# Side-chain changes in a nanobody modelled against a Proteus terrae protein

The target was a leucine-rich repeat domain-containing protein from Proteus terrae, possibly a single domain of it.

Target sequence: MLHQHSTSKSKSKSKSELNLDSADHKEIDSFITSPSLYTVISAYNNQLAHIPIEIEKLTQLQMLDLGHNKINHIIDEIGKLKELQFIYLSDNNLG

Starting nanobody (VHH), numbered sequentially along the chain: EVQLVESGGGVVQPGGSLRLSCVASRIDLSDYDMAWYRQTPGNQRDWLATIDTEGTTKYADSVKGRFTVSRDNAKNTVYLQMNSLRPEDTALYYCRDYWYDYWGQGTLVTVSS

Predicted starting complex, target first:
């Protein structure tokens, strides 16, 4: 096996920020591959109709920018995010 | 019309410092959370720093410890102090208002020897 003869880089949590801005996304759940690692998720200026389905798994999330989308309601699971300090939902359909 | 105008960009050597300003007209910045972003050609805008109305800040990992966002509400201005600049910091820098989603036109920072 190559395991013994290769020098591999240590697997580390080196990227905790996810930038999905301005890419015409209709959902972003498929991009959230390591939910417990992200501290910042930005999906500004997309076509999202709802907040990510598994948002409660984002236990380290400190900042969420979902501005300029088509979100029409806020889900109660956001209240479970104890580290969340910054949430932006401007220019959505929340009225 | 609300306008956000960035200034203070320029050419600087690696390890140098610059202070960017974002001056607002026709809105009172003391009421709004503000951010700095940057953009390189062919890439989306990258978030760098946020400052809320109470002065609480958050930084992207790539700039934490090197960049400082601040506000001077009497001058209706938000600043970005950039220290220990690196060639990868070369970009067009924008400020953003989170409530109305206004953006400035940007100020260019070039870090080159």
């Amino acid at each position: 096996m190559l395991h013994q003869h290769s020098t591999s880089k240590s697997k580390s949590k080196s990227k905790s920020e996810l930038n999905l801005d301005s890419a015409d996304h209709k959902e972003i759940d498929s991009f959230i591959t390591s939910p417990s690692l992200y501290t910042v998720i930005s999906a500004y200026n997309n076509q999202l109709a709802h907040i990510p389905i598994e948002i409660e798994k984002l236990t380290q999330l400190q900042m969420l920018d979902l501005g300029h989308n088509k979100i029409n309601h806020i889900i109660d699971e956001i209240g479970k995010l104890k580290e969340l300090q910054f949430i932006y939902l401007s220019d959505n359909n929340l009225g | 019309e609300v306008q956000l105008v960035e200034s203070g960009g320029g050419v600087v050597q690696p390890g140098g410092s610059l202070r960017l300003s974002c001056v607002a007209s026709r809105i009172d910045l003391s009421d709004y959370d503000m951010a700095w972003y940057r953009q390189t050609p062919g890439n989306q805008r990258d978030w760098l720093a946020t400052i809320d109305t109470e002065g609480t800040t958050k930084y992207a990992d790539s700039v934490k410890g090197r960049f400082t966002v601040s506000r001077d509400n009497a001058k209706n201005t938000v600043y970005l102090q950039m220290n220990s600049l690196r060639p990868e910091d070369t970009a067009l820098y924008y400020c953003r208002d989170y409530w109305y989603d206004y953006w400035g036109q940007g100020t260019l920072v070039t870090v080159s020897s």

All structures and effects on binding were computed, and none was measured.

1. The first mutant changed D to N at position 52, in CDR2 of the nanobody, and was expected to help binding. Both side chains lay against F86, a strand residue of the target, so the contacts did not explain the gain. Asparagine is about the size of aspartate but uncharged, and a neutral amide may be less costly to place beside a nonpolar ring. This mutant became the best design so far.

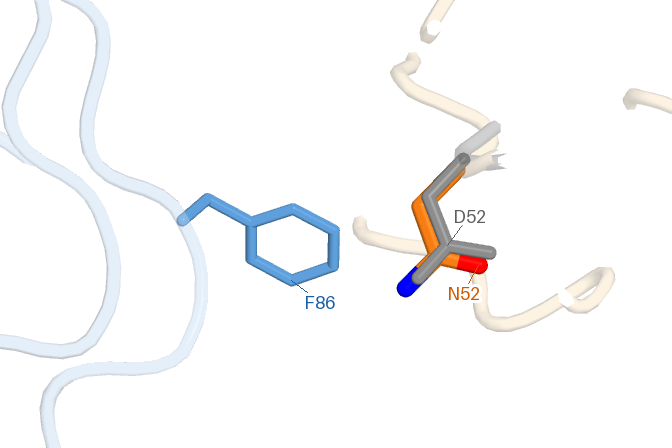
D to N at position 52 beside target F86, with the old side chain in gray, the new one in orange and the target in blue. The close-ups each come from a single predicted structure, whose polar contacts are dashed; the text goes by what most predictions agree on, which may be fewer bonds.

2. Changing Y to F at position 98, in CDR3, was expected to hurt. Like the tyrosine, the phenylalanine rested on target Y88 and made a backbone hydrogen bond to target S90, while nanobody D46 gained a hydrogen bond to target N19. Only a hydroxyl group had been removed, and the contacts gave no clear reason for the decline. The change was not kept.

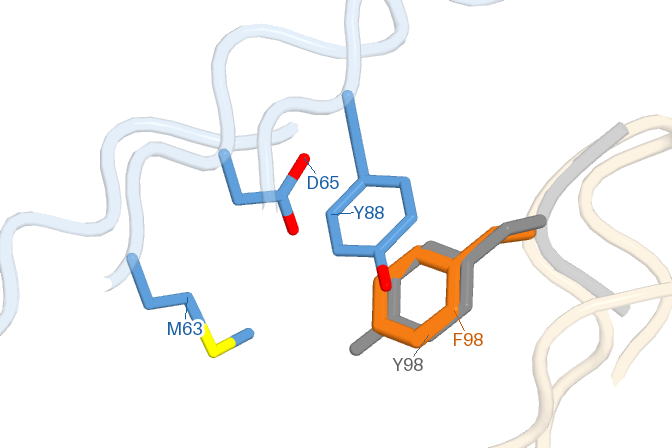
Y to F at position 98, with target M63, D65 and Y88.

3. Two CDR3 changes, Y to F at position 98 and D to N at position 101, were together expected to hurt badly. The mutant could not be placed reliably on the target. Previously, D101 had touched target Y44 and hydrogen-bonded to target S90. Because F98 alone had done less harm in mutant 2, the extra loss pointed to N101, at least in this pairing. The carboxylate may have been the better hydrogen-bond acceptor for S90, or may have helped to shape the loop. Both changes were discarded.

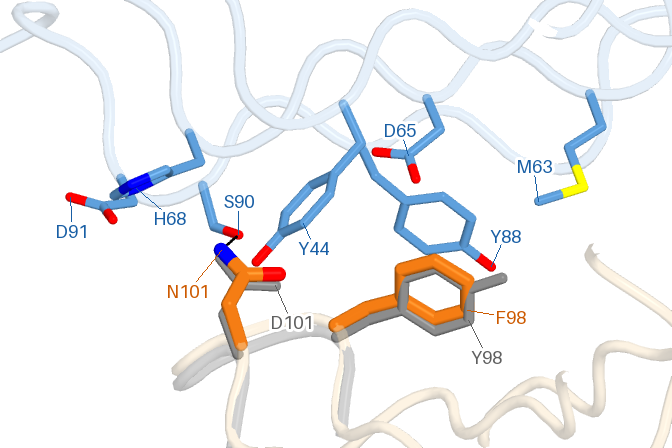
Y to F at position 98 and D to N at position 101, with target Y44, M63, D65, H68, Y88, S90 and D91.

4. The next mutant combined T to P at position 50, in CDR2, with Y to F at position 98, and was expected to hurt. T50 had lain against target F86 and Y88, whereas proline met M63 and F86. F98 retained the tyrosine's contacts. Nanobody K58 lost its hydrogen bond to target Q62, while nanobody Q44, D46 and W47 gained contacts with target D21, N19 and E17, respectively. Proline restricts the backbone, but F98 alone had given a similar outcome, so no clear cost could be assigned to it. Neither change was retained.

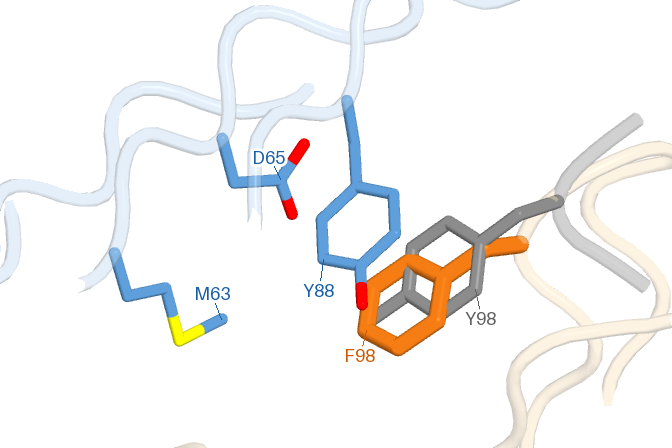
Y to F at position 98 in mutant 4, with target M63, D65 and Y88.

5. N to Q at position 52, together with R to L at position 96 in CDR3, was expected to hurt greatly. No dependable binding arrangement emerged. R96 had leaned on target Y44 and formed a salt bridge with target D65, which leucine cannot do. Glutamine also lengthened the side chain that had sat against target F86. Loss of the charge pair was a plausible cause, although the changes were not tested separately. The best design so far remained mutant 1.

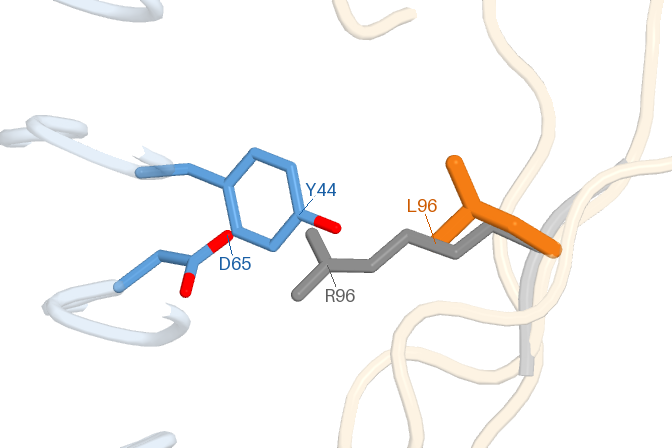
R to L at position 96, overlaid on the earlier design's pose, with target Y44 and D65.

6. For D to R at position 33, in CDR1, with W to Y at position 99, in CDR3, the expectation was that binding would be badly hurt. The model did not settle on a trustworthy complex. D33 had both lain against target Y88 and hydrogen-bonded to it, whereas W99 had only grazed target S90. Replacing a short acid with a long, positive side chain seemed the likelier disruption, but this remained an inference. The pair was dropped.

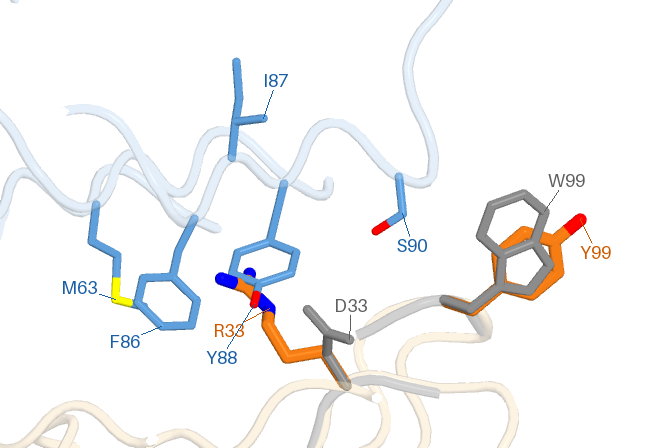
D to R at position 33 and W to Y at position 99, overlaid on the earlier design's pose, with target M63, F86, I87, Y88 and S90.

7. Y to H at position 98 and D to T at position 101 were jointly expected to hurt severely. The mutant's position on the target was uncertain. Both original residues had hydrogen-bonded to target S90, with Y98 also resting on target Y88 and D101 on target Y44. Histidine offers a smaller, more polar ring, and threonine lacks the acid's charge. Either could have unsettled CDR3, and neither was carried forward.

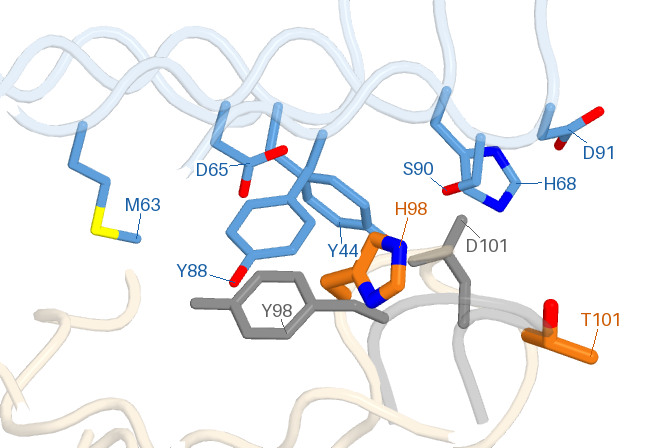
Y to H at position 98 and D to T at position 101, overlaid on the earlier design's pose, with target Y44, M63, D65, H68, Y88, S90 and D91.

8. A mutant with T to H at position 50 and Y to E at position 98 was expected to hurt binding considerably. It yielded no reliable complex. Both original side chains had touched target Y88, and T50 had also met target F86. Histidine may have been too bulky there, while glutamate replaced an aromatic ring with a negative charge near target D65. The effects could not be separated, and the mutant was set aside.

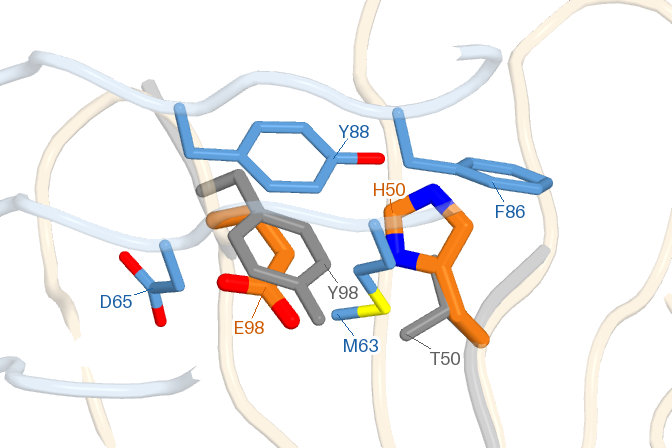
T to H at position 50 and Y to E at position 98, overlaid on the earlier design's pose, with target M63, D65, F86 and Y88.

9. Changing Y to S at position 98 and W to V at position 99 was expected to hurt a great deal. How this mutant would sit on the target was unresolved. It had lost neighbouring aromatic rings from CDR3, of which Y98 had lain against target Y88 and W99 had scarcely reached target S90. Serine is probably too small to replace the packing at position 98, although a contribution from valine was not excluded. Neither change was kept.

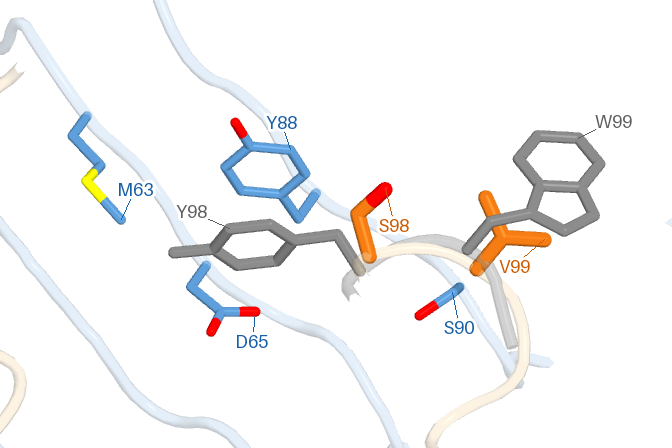
Y to S at position 98 and W to V at position 99, overlaid on the earlier design's pose, with target M63, D65, Y88 and S90.

10. On its own, W to N at position 99 was expected to make little difference. Asparagine, like tryptophan, only brushed target S90, and nanobody D101 exchanged its hydrogen bond to S90 for one to target Y44. Tolerance of a much smaller, polar residue suggested that the tryptophan ring contributed little to the interface. The change was not adopted.

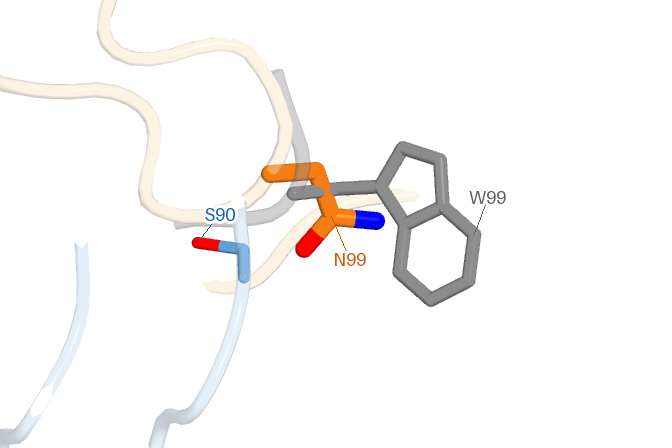
W to N at position 99, with target S90.

11. K to L at position 58, in CDR2, combined with Y to F at position 98, was expected to help. K58 had hydrogen-bonded to target Q62 and lain against Q62 and F86. Leucine gave up the hydrogen bond, kept that packing and also reached target M63. F98 now touched M63 too, while retaining target Y88 and the backbone bond to S90. Nanobody Q44 lost its hydrogen bond to target N19, and nanobody T50 lost contact with Y88. Since F98 alone had been unfavourable in the same parent, the comparison credited L58, probably because a nonpolar side chain suited the patch formed by M63 and F86. With both changes, this became the best design so far.

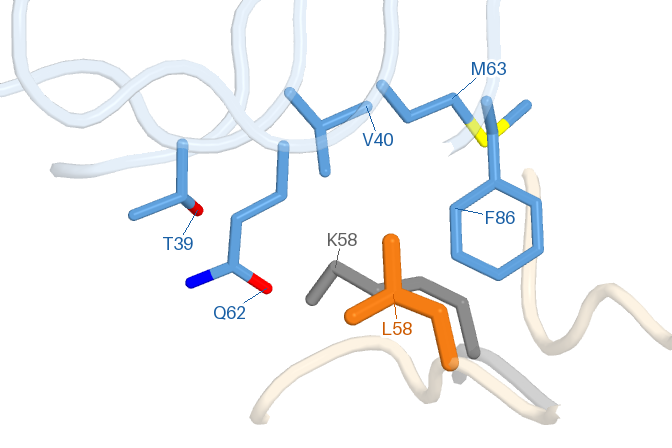
K to L at position 58, with target T39, V40, Q62, M63 and F86.

12. W to N at position 99, now made in mutant 11, was expected neither to help nor to hurt appreciably. Contact with target S90 remained marginal, and nanobody D101 again switched its hydrogen bond from S90 to target Y44. Position 99 thus appeared tolerant of asparagine in both backgrounds. The best design so far was unchanged.

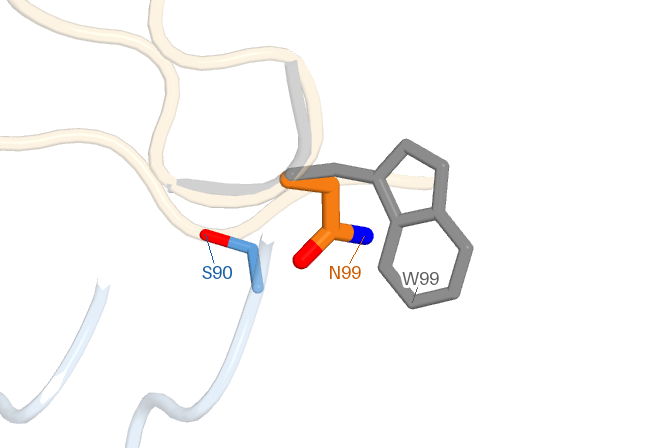
W to N at position 99 in mutant 12, with target S90.

13. T to I at position 50 with F to R at position 98 was expected to hurt substantially. Isoleucine kept the contact with target F86 and added Y88. Arginine stayed against Y88 and formed a salt bridge with target D65, but lost target M63 and the backbone bond to S90. Elsewhere, nanobody T56 left F86, nanobody L58 left M63, and nanobody W103 lost its hydrogen bond to target Y44. The new charge pair apparently did not offset these scattered losses, which could not be traced to either change alone. Both were rejected.

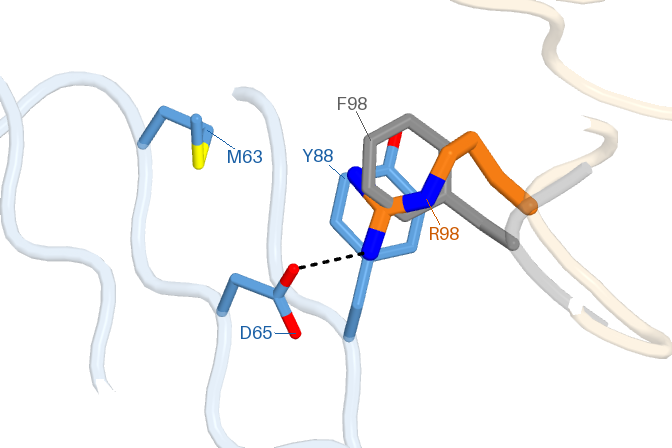
F to R at position 98, with target M63, D65 and Y88.

14. Y to L at position 32, in CDR1, together with W to N at position 99, was expected to help. Neither residue at position 32 made lasting contact with the target, and position 99 still only skimmed target S90. N99 alone had been neutral in mutant 12, which implicated L32, alone or in concert with N99. The contacts did not explain the gain, although an indirect effect on loop shape was possible. Both changes were carried forward in the new best design so far.

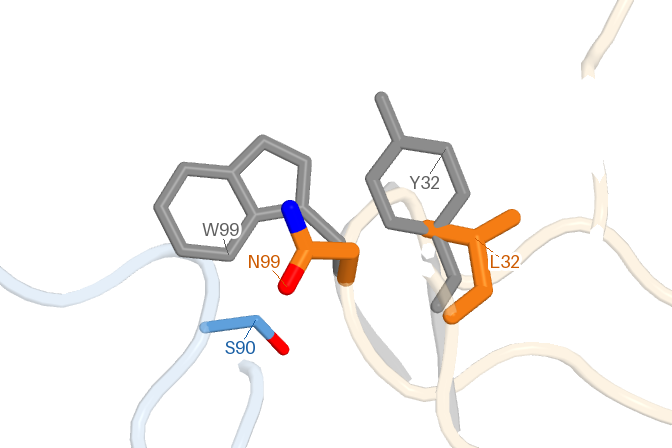
Y to L at position 32 and W to N at position 99, with target S90.

15. The single change of T to N at position 50 was expected to hurt badly. Asparagine kept the contact with target F86 and added M63, but nanobody T56 lost its contact with F86. The amide may have fitted this largely nonpolar patch poorly. As the earlier mutants with proline, histidine or isoleucine here had also fared worse, the site may have depended on threonine's particular size and shape. T50 was retained.

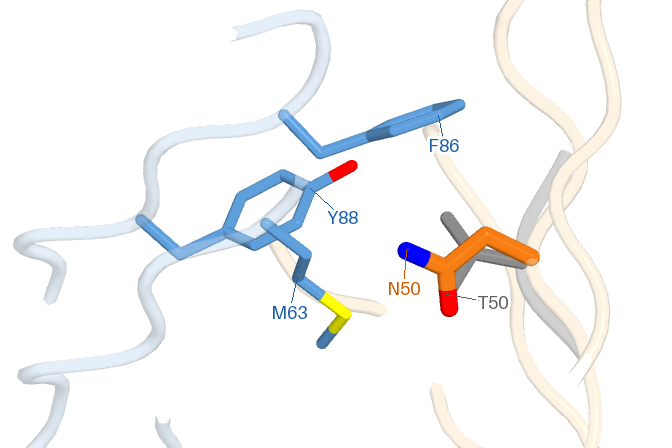
T to N at position 50, with target M63, F86 and Y88.

16. Y to E at position 59, in CDR2, and F to N at position 98 were together expected to hurt greatly. Position 59 made only glancing contact with target E17 before and after, although glutamate brought a like charge to it. F98 had lain against target M63, D65 and Y88, with a backbone bond to S90. Asparagine kept only Y88, which nanobody T50 now also touched. Loss of the ring was the more visible defect, but charge repulsion could have contributed. The mutant was discarded.

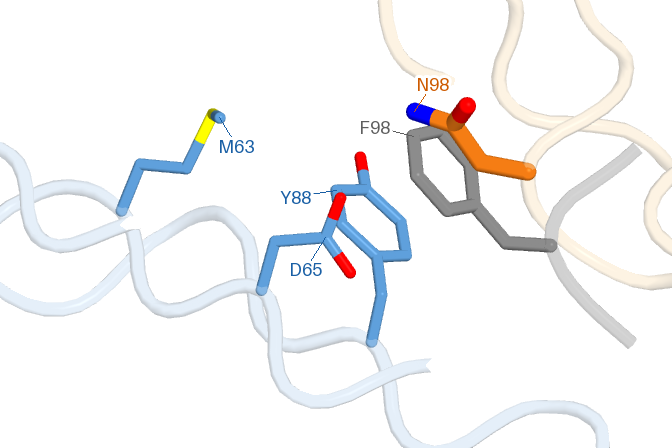
F to N at position 98, with target M63, D65 and Y88.

17. Y to F at position 59 was expected to leave binding essentially unchanged. Both rings lay at the fringe of the interface, hardly meeting target E17, so the hydroxyl group appeared dispensable. The change was not kept.

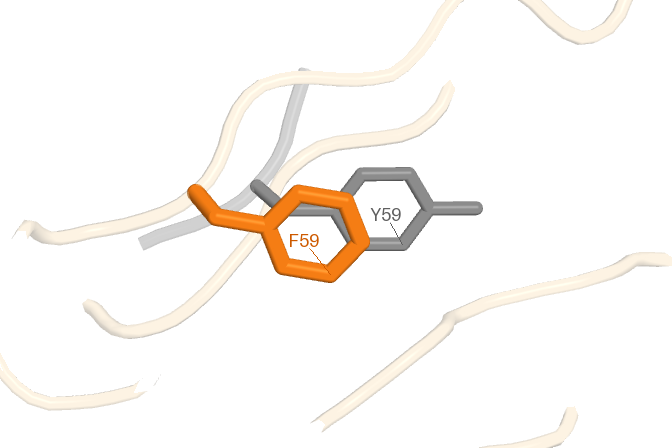
Y to F at position 59, with no target residue near enough to be drawn.

The best design overall was mutant 14, which carried L32, N52, L58, F98 and N99. It was predicted to bind far better than the starting nanobody, with a confidently modelled interface.

Final sequence: EVQLVESGGGVVQPGGSLRLSCVASRIDLSDLDMAWYRQTPGNQRDWLATINTEGTTLYADSVKGRFTVSRDNAKNTVYLQMNSLRPEDTALYYCRDFNYDYWGQGTLVTVSS

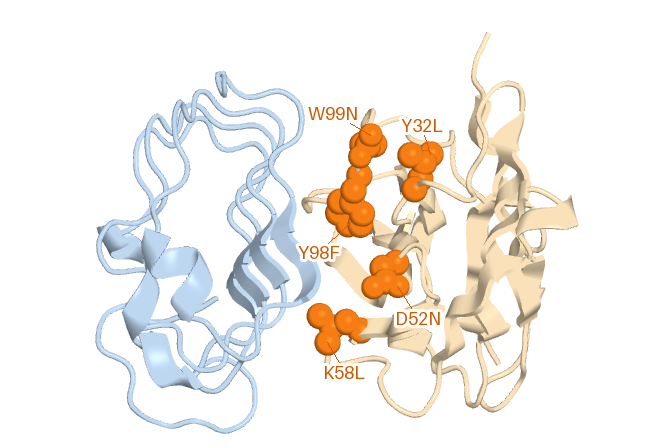
The whole final complex, with the target in pale blue, the nanobody in pale orange and side chains that differ from the start as orange spheres.

The predictions favoured close, mostly uncharged packing on the target's strand residues M63, F86 and Y88. In the nanobody, this meant threonine at position 50, neutral asparagine at 52, leucine at 58 and an aromatic ring at 98. Phenylalanine served at 98 alongside L58, but was not an improvement by itself. Polar contacts surrounded this patch: nanobody D33 bonded to target Y88, R96 paired with target D65, and D101 bonded to target H68 and S90. These argued for short acids at 33 and 101 and a positive charge at 96, though all were varied only in double mutants.

Other nanobody contacts were present but never varied. T56 lay on target F86, W47 on V40 and M63, and W103 on Y44, while Q44, R45 and D61 hydrogen-bonded to the target stretch from S16 to D21. Peripheral positions were more permissive, with asparagine tolerated at 99, phenylalanine tolerated at 59 and leucine favoured at 32 alongside N99. The predictions argued against replacing T50, putting a small, polar or charged residue in place of the ring at 98, or giving up the charges at 33, 96 and 101.